The target is a bacterial HNH endonuclease.

Target sequence: MPRTKKPLTKSQLGKKLDEAWSLAVKIRAGYKCEVCGKMDTLNSHHIVGRRNRMVRWDLRNGVCVCVKHHKFGIESFHEDPLWAKEWLEDKRWEDYAYLYMAKNQIKKWTLEDMEEQLAKLKKIIDNNLCEGYS

Starting nanobody (numbered sequentially, as is the target): EVQLVESGGGLVQTGDSLRLSCAASGSISNLDIMAWFRQAPGKQRELVARVIGDGSTRYADFAKVRFTISRDTAKQTVYLQMSSLRPEDTAVYYCAVAVGLLTYWGQGTQVTVSS

Computed backbone of the complex, before any changes:
Amino acid sequence: MPRTKKPLTKSQLGKKLDEAWSLAVKIRAGYKCEVCGKMDTLNSHHIVGRRNRMVRWDLRNGVCVCVKHHKFGIESFHEDPLWAKEWLEDKRWEDYAYLYMAKNQIKKWTLEDMEEQLAKLKKIIDNNLCEGYS
Amino acid sequence: EVQLVESGGGLVQTGDSLRLSCAASGSISNLDIMAWFRQAPGKQRELVARVIGDGSTRYADFAKVRFTISRDTAKQTVYLQMSSLRPEDTAVYYCAVAVGLLTYWGQGTQVTVSS
């Protein structure tokens, strides 16, 4: 007998959203570290921590960075928070301003909200596959 | 909804002072972040200074000594006092603000500093 596809749970949608968000952050950055342009091992870093549900899956809250600028020492998002804040103010002003306001808001995610966000992220992923980077 | 109007630009001489103003028009309840940017011909737009809700400021290196950002909270207006102006300060100066979860930009005011 054919099987109907079960509706996704919030937990399953959350995992799909995490994966789509991470990929979309890298695609938006052209698979380069946004700080130095290096194309080596790249991480999609949450500017405001991933526990903040208001912005967890928001592309404005993502930065694509190499291992150096992600975790290690001077000019890293993990170990140099003053530098990271100033870098965002200088290089990503609209995202900085948005996150400054949004991080203190509360969003109750419905399944519909999560599906809508997933569709947005997938559209970004799909458009990049079709249109190229030029 | 929110429109920003910059004023105070113009043609001035090296060494002059100039005060830029940015006033929000429309119905707003609170401006949490206010900033000035500038864009010179052929260059990227760059932060000059910003002020946030607690009153704290940050300046670009070129602005730290010569420029002062301030705000009039009653008028929801931000100012940029510029002194000791140099030809390299020639640019269009833009106001940027955040209201709620949205950011807004003004249309810019030209500052031209002649030798």

The structures are computed, and each change in binding reflects a model's rating of the variant's interface, not a measurement.

## Step 1: G100I

The first swap puts isoleucine in place of G100, a residue in the binder's CDR3 loop that only grazes target M101. It is predicted to be severely damaging, and the starting design remains the running best.

The variant has no reliable placement on the target, so there are no new contacts to read. Glycine fits tight spaces and allows unusual backbone angles, and a bulky, branched side chain may crowd the site or distort the loop.

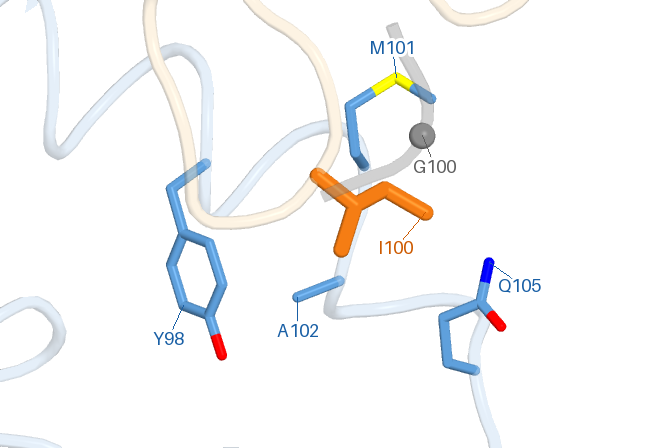
G100I laid onto the earlier design's pose, with the old residue in gray, the new one in orange, and target Y98, M101, A102 and Q105 in blue. Dashes in these pictures mark polar contacts in a single prediction; only those that persist from model to model count as bonds in the text.

## Step 2: I33T

Binder I33, in CDR1, lies against target W93, A97 and Y100. Changing it to threonine is predicted to destabilize the complex greatly, and the swap is dropped.

No dependable binding geometry emerges. Threonine keeps isoleucine's branching but is shorter and carries a hydroxyl, so it probably covers this largely nonpolar patch poorly.

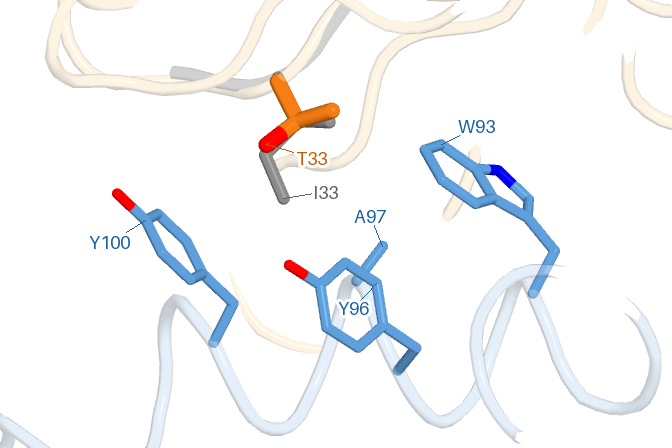
I33T superimposed on the earlier pose, with target W93, Y96, A97 and Y100.

## Step 3: I52L

In the binder's CDR2, I52 rests on target Y100 and is exchanged for leucine. The swap is predicted to be advantageous, and this variant becomes the running best.

L52 still meets target Y100, while binder R50 now packs against its salt-bridge partner, target E89. Leucine has the same size as isoleucine but branches farther from the backbone, which may let it settle more comfortably against the tyrosine ring.

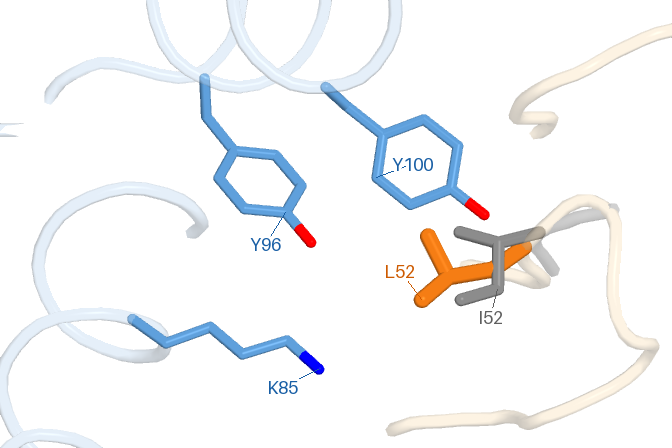
I52L with target K85, Y96 and Y100.

## Step 4: R58Y

Tyrosine replaces binder R58, a CDR2 residue that touches target E86 and forms salt bridges with target E89 and D90. This is predicted to be highly damaging, so R58 stays.

The variant's position on the target is uncertain. A neutral ring cannot form salt bridges, and leaving this acidic cluster without its positive partner is the likely cost.

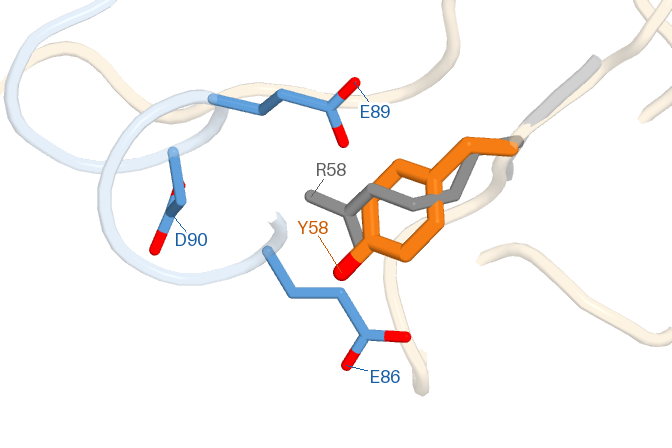
R58Y with target E86, E89 and D90.

## Step 5: L101V

Binder L101 reaches from CDR3 to target Y98, M101, A102 and Q105. Shortening it to valine is predicted to destabilize the complex sharply, and the running best is unchanged.

Of those partners, V101 keeps only Y98, and binder R50 also stops packing against target E89. Valine is still hydrophobic, but it appears too short to span the surface that leucine covers.

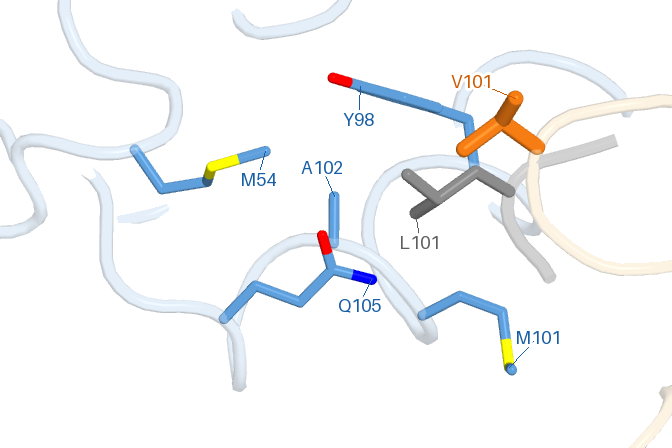
L101V with target M54, Y98, M101, A102 and Q105.

## Step 6: D32Y

This step swaps binder D32, which leans on target M101 from CDR1, for tyrosine. The change is predicted to be very damaging and is not kept.

Y32 also lies against target M101, so the contacts do not explain the loss. Aromatic rings often pair well with methionine, but aspartate's small size or charge may matter more to this loop.

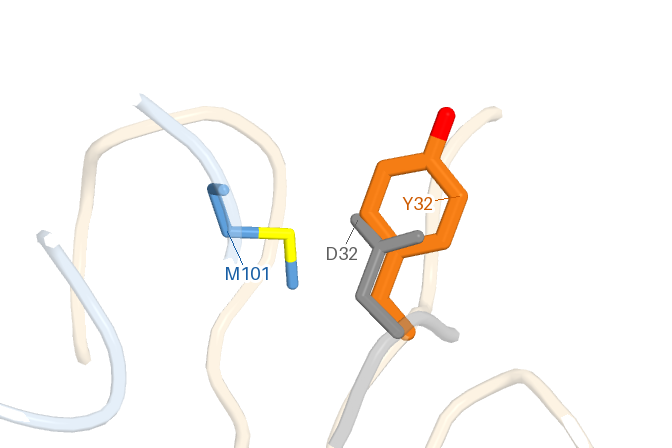
D32Y beside target M101.

## Step 7: R58T

Threonine now takes the place of binder R58, the partner of target E86, E89 and D90. The swap is predicted to destabilize the complex severely, and arginine is retained.

The prediction offers no trustworthy arrangement of the two chains. A small neutral residue fares poorly here just as a large one does, which suggests that the site depends on arginine's charge and reach.

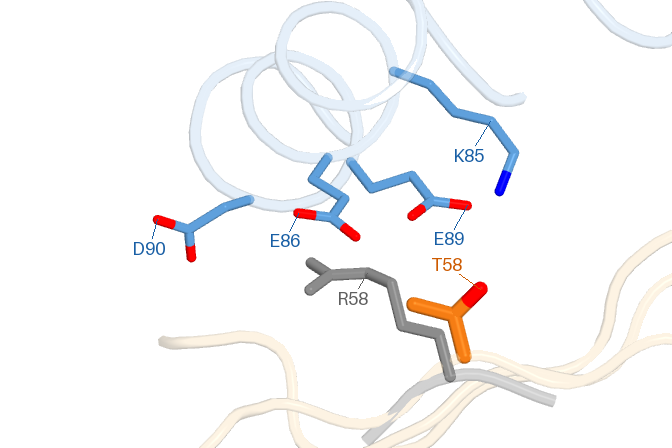
R58T with target K85, E86, E89 and D90.

## Step 8: A35W

Binder A35, in CDR1, sets its methyl group against target W93. Replacing it with tryptophan is predicted to be strongly damaging, and the running best stands.

The variant cannot be placed with confidence. Target W93 is already surrounded by binder I33, F37, R50 and W105, so there is probably no room for another large ring.

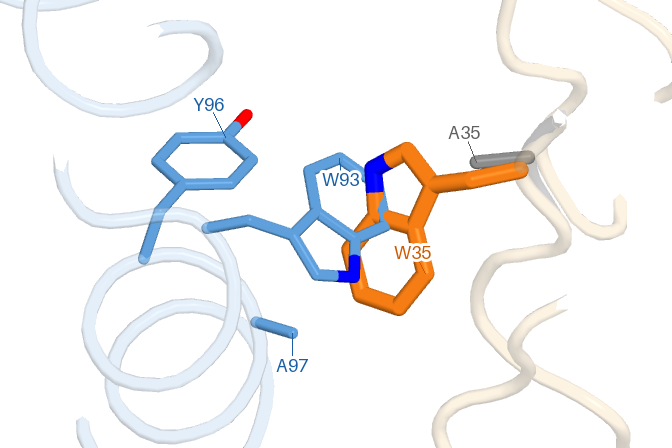
A35W overlaid on the earlier pose, with target W93, Y96 and A97.

## Step 9: L52R

Binder L52, the CDR2 contact with target Y100, becomes arginine. This is predicted to destabilize the complex greatly, so leucine stays.

No clear binding mode results. Arginine can stack on tyrosine, but here it trades a compact hydrophobic group for a long, charged one. Repulsion from binder R50 and target K85 may add to the cost.

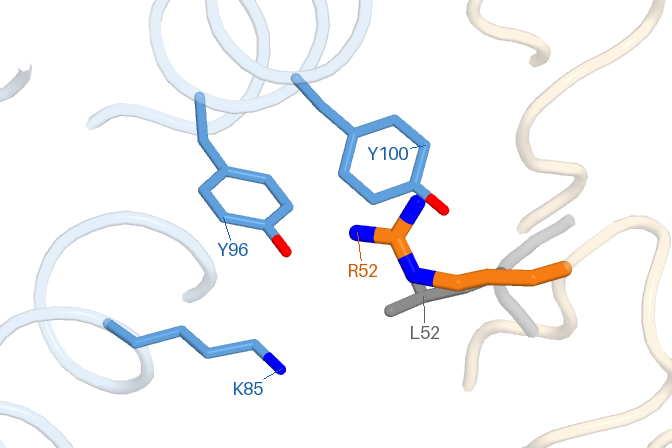
L52R laid onto the earlier pose, with target K85, Y96 and Y100.

## Step 10: L101Y

Tyrosine is substituted for binder L101, which sits among target Y98, M101, A102 and Q105. The swap is predicted to be severely damaging and is set aside.

Y101 holds on to target Y98, M101 and A102 but loses Q105. That is a modest change for so large a drop, so the flat ring may also fit its remaining partners less well. Together with valine, this points to a preference for leucine's size and shape.

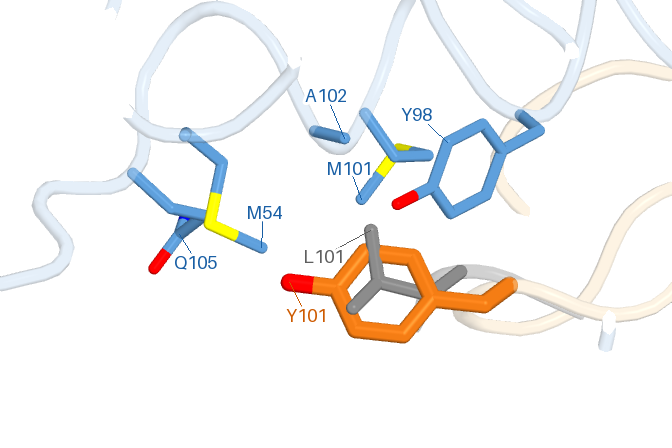
L101Y with target M54, Y98, M101, A102 and Q105.

## Step 11: L52W

Next, tryptophan replaces binder L52 opposite target Y100. It is predicted to destabilize the complex markedly, leaving the running best as it is.

The modelled geometry is too uncertain to show whether the rings meet. Tryptophan is largely hydrophobic, so the likelier problem is that its broad, rigid side chain overfills the space.

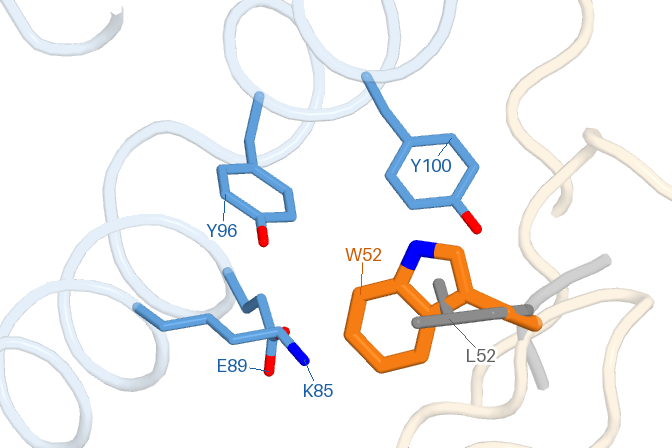
L52W with target K85, E89, Y96 and Y100.

## Step 12: R50Q

Binder R50, in CDR2, is changed to glutamine. The arginine lies along target E89 and W93 and forms a salt bridge with that glutamate, while also sitting near the positive charge of target K85. The swap is predicted to be highly damaging, and R50 is kept.

The variant finds no convincing position on the target. Any relief from repulsion by target K85 seems to be outweighed by losing the salt bridge and arginine's long contact surface.

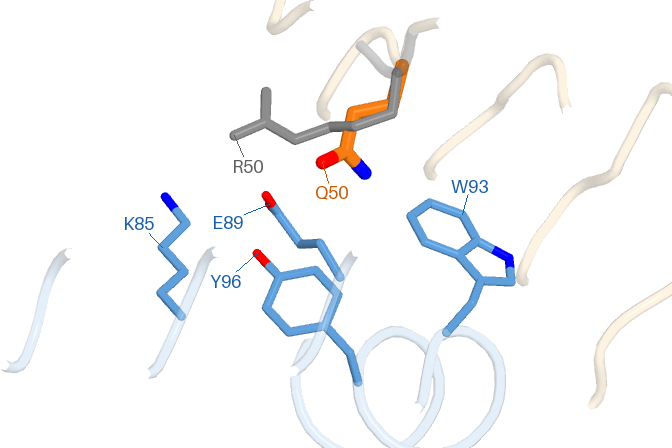
R50Q superimposed on the earlier pose, with target K85, E89, W93 and Y96.

## Step 13: A98M

In CDR3, binder A98 makes only a glancing contact with target A97. Extending it to methionine is predicted to destabilize the complex severely, and the swap is discarded.

There is no reliable structure from which to read new contacts. A light contact need not mean an empty pocket, and the longer side chain may push CDR3 away from the target helix.

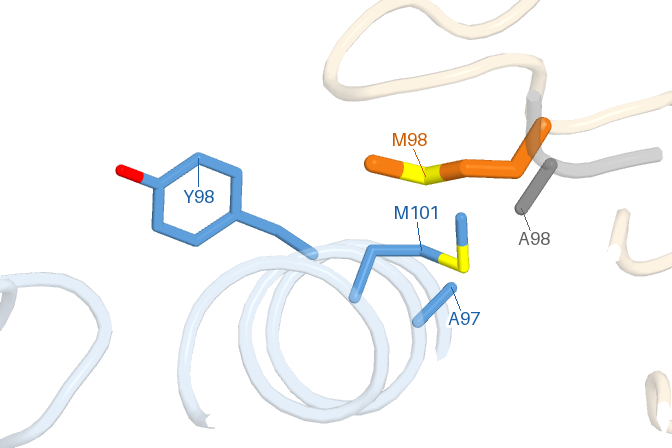
A98M with target A97, Y98 and M101.

## Step 14: A98R

The same binder alanine, just within reach of target A97, is swapped for arginine. This is predicted to be very damaging, so A98 remains.

The binding geometry is again unresolved. Burying a charge could be costly, but uncharged methionine also fares badly, which makes bulk the simpler explanation for both.

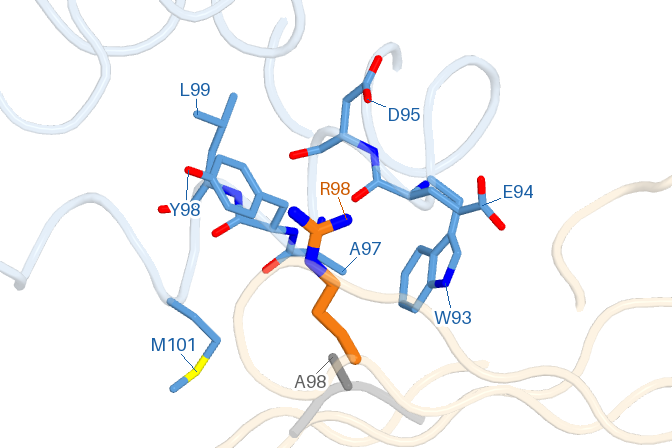
A98R overlaid on the earlier pose, with target residues including W93, E94, A97, Y98 and M101.

## Step 15: T103V

Binder T103, in CDR3, sits against target E94 and is replaced by valine. The swap is predicted to stabilize the complex, and it joins I52L in the running best.

V103 keeps the contact with target E94. Elsewhere, binder A98 now rests on target M101, while binder R50 loses its packing against target E89 but keeps the salt bridge. Valine has nearly threonine's shape, with a methyl in place of the hydroxyl. It may better suit the nonpolar stem of the glutamate and let CDR3 settle closer.

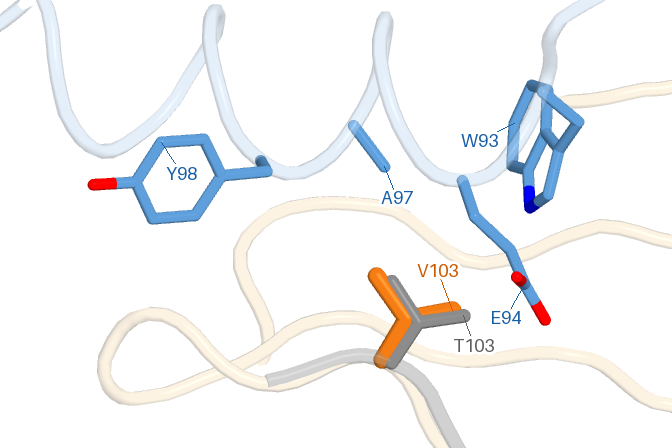
T103V with target W93, E94, A97 and Y98.

## Step 16: L52G

Glycine replaces binder L52, whose side chain meets target Y100. The change is predicted to be strongly damaging and is not carried forward.

No credible placement is found. Glycine leaves nothing to cover the tyrosine ring and may also loosen CDR2. With arginine and tryptophan also disfavored, this position seems to call for a medium-sized aliphatic residue.

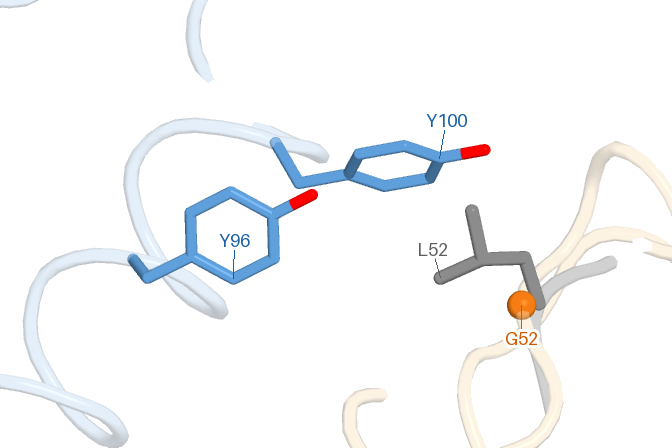
L52G with target Y96 and Y100.

## Step 17: A98V

Binder A98, now resting on target M101, becomes valine. The swap is predicted to destabilize the complex, though less drastically than the earlier swaps here, and alanine stays.

V98 only brushes target A97 and M101, and binder I33 loses a contact with target Y96. A larger residue making poorer contact suggests that even a little extra bulk wedges the surfaces apart.

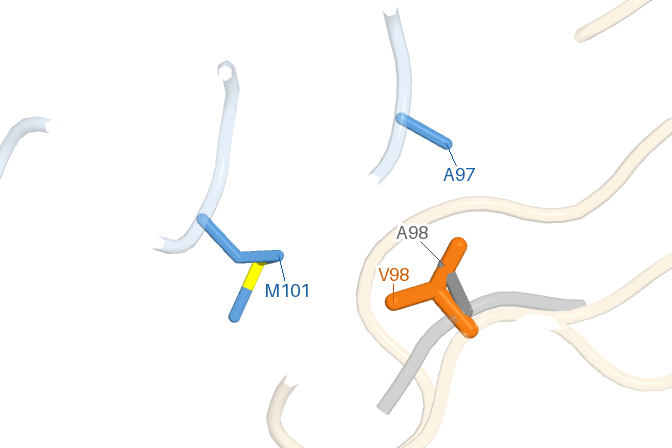
A98V with target A97 and M101.

## Step 18: V99A

Binder V99, a CDR3 residue that skims target M101, is changed to alanine. This is predicted to be tolerated, with essentially no change, and the running best keeps V99.

A99 makes the same faint contact with target M101. Valine's extra methyl groups apparently contribute little to the interface.

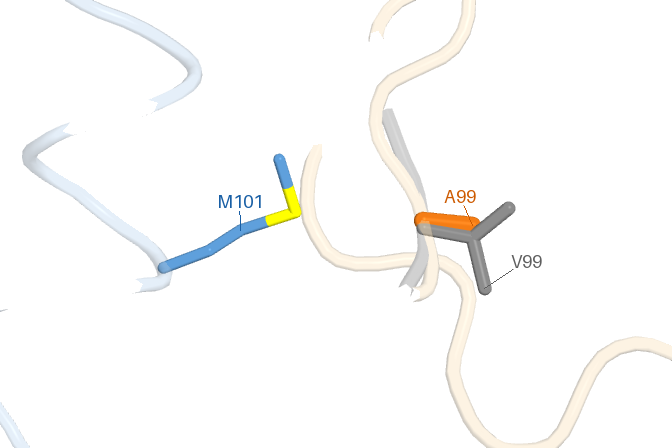
V99A beside target M101.

## The overall best design

The best design carries I52L and T103V. Together they are predicted to be strongly advantageous over the start, and the interface is modelled with confidence.

Final sequence: EVQLVESGGGLVQTGDSLRLSCAASGSISNLDIMAWFRQAPGKQRELVARVLGDGSTRYADFAKVRFTISRDTAKQTVYLQMSSLRPEDTAVYYCAVAVGLLVYWGQGTQVTVSS

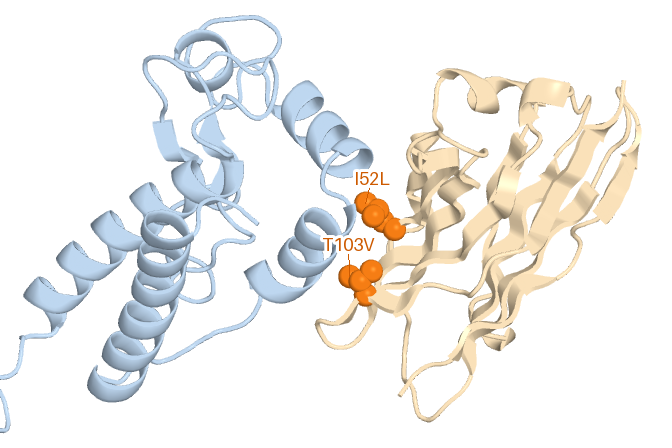
The whole final complex, with the target in pale blue, the binder in pale orange and the side chains that differ from the start as orange spheres.

## What this target wants from a binder

The predictions favor a binder that covers a mostly helical surface with closely fitted hydrophobic side chains and meets its acidic edge with arginines. Target W93 is central, enclosed by binder I33, A35, F37, R50 and W105. Binder position 33, which also covers target Y96, A97 and Y100, favors a hydrophobic residue, and position 35 a small one. Framework residues F37 and W105 are untested, though the latter also hydrogen-bonds to target E94.

At the acidic edge, the predictions favor long, positive side chains. In the final design, binder R50 pairs with target E89, and binder R58 with target E86, E89 and D90. Every neutral replacement tried at these positions is predicted to weaken binding greatly.

Elsewhere on the binder, leucine is preferred at 52, against target Y100, and at 101, against target Y98, M101, A102 and Q105. Valine is favored over threonine at binder position 103, while position 99 accepts valine or alanine. The changes to avoid are added bulk at binder D32, A35, A98 and G100, loss of either interface arginine, and shrinking or enlarging either leucine. Both predicted gains come from subtle swaps that keep a side chain's size and adjust only its branching or polarity.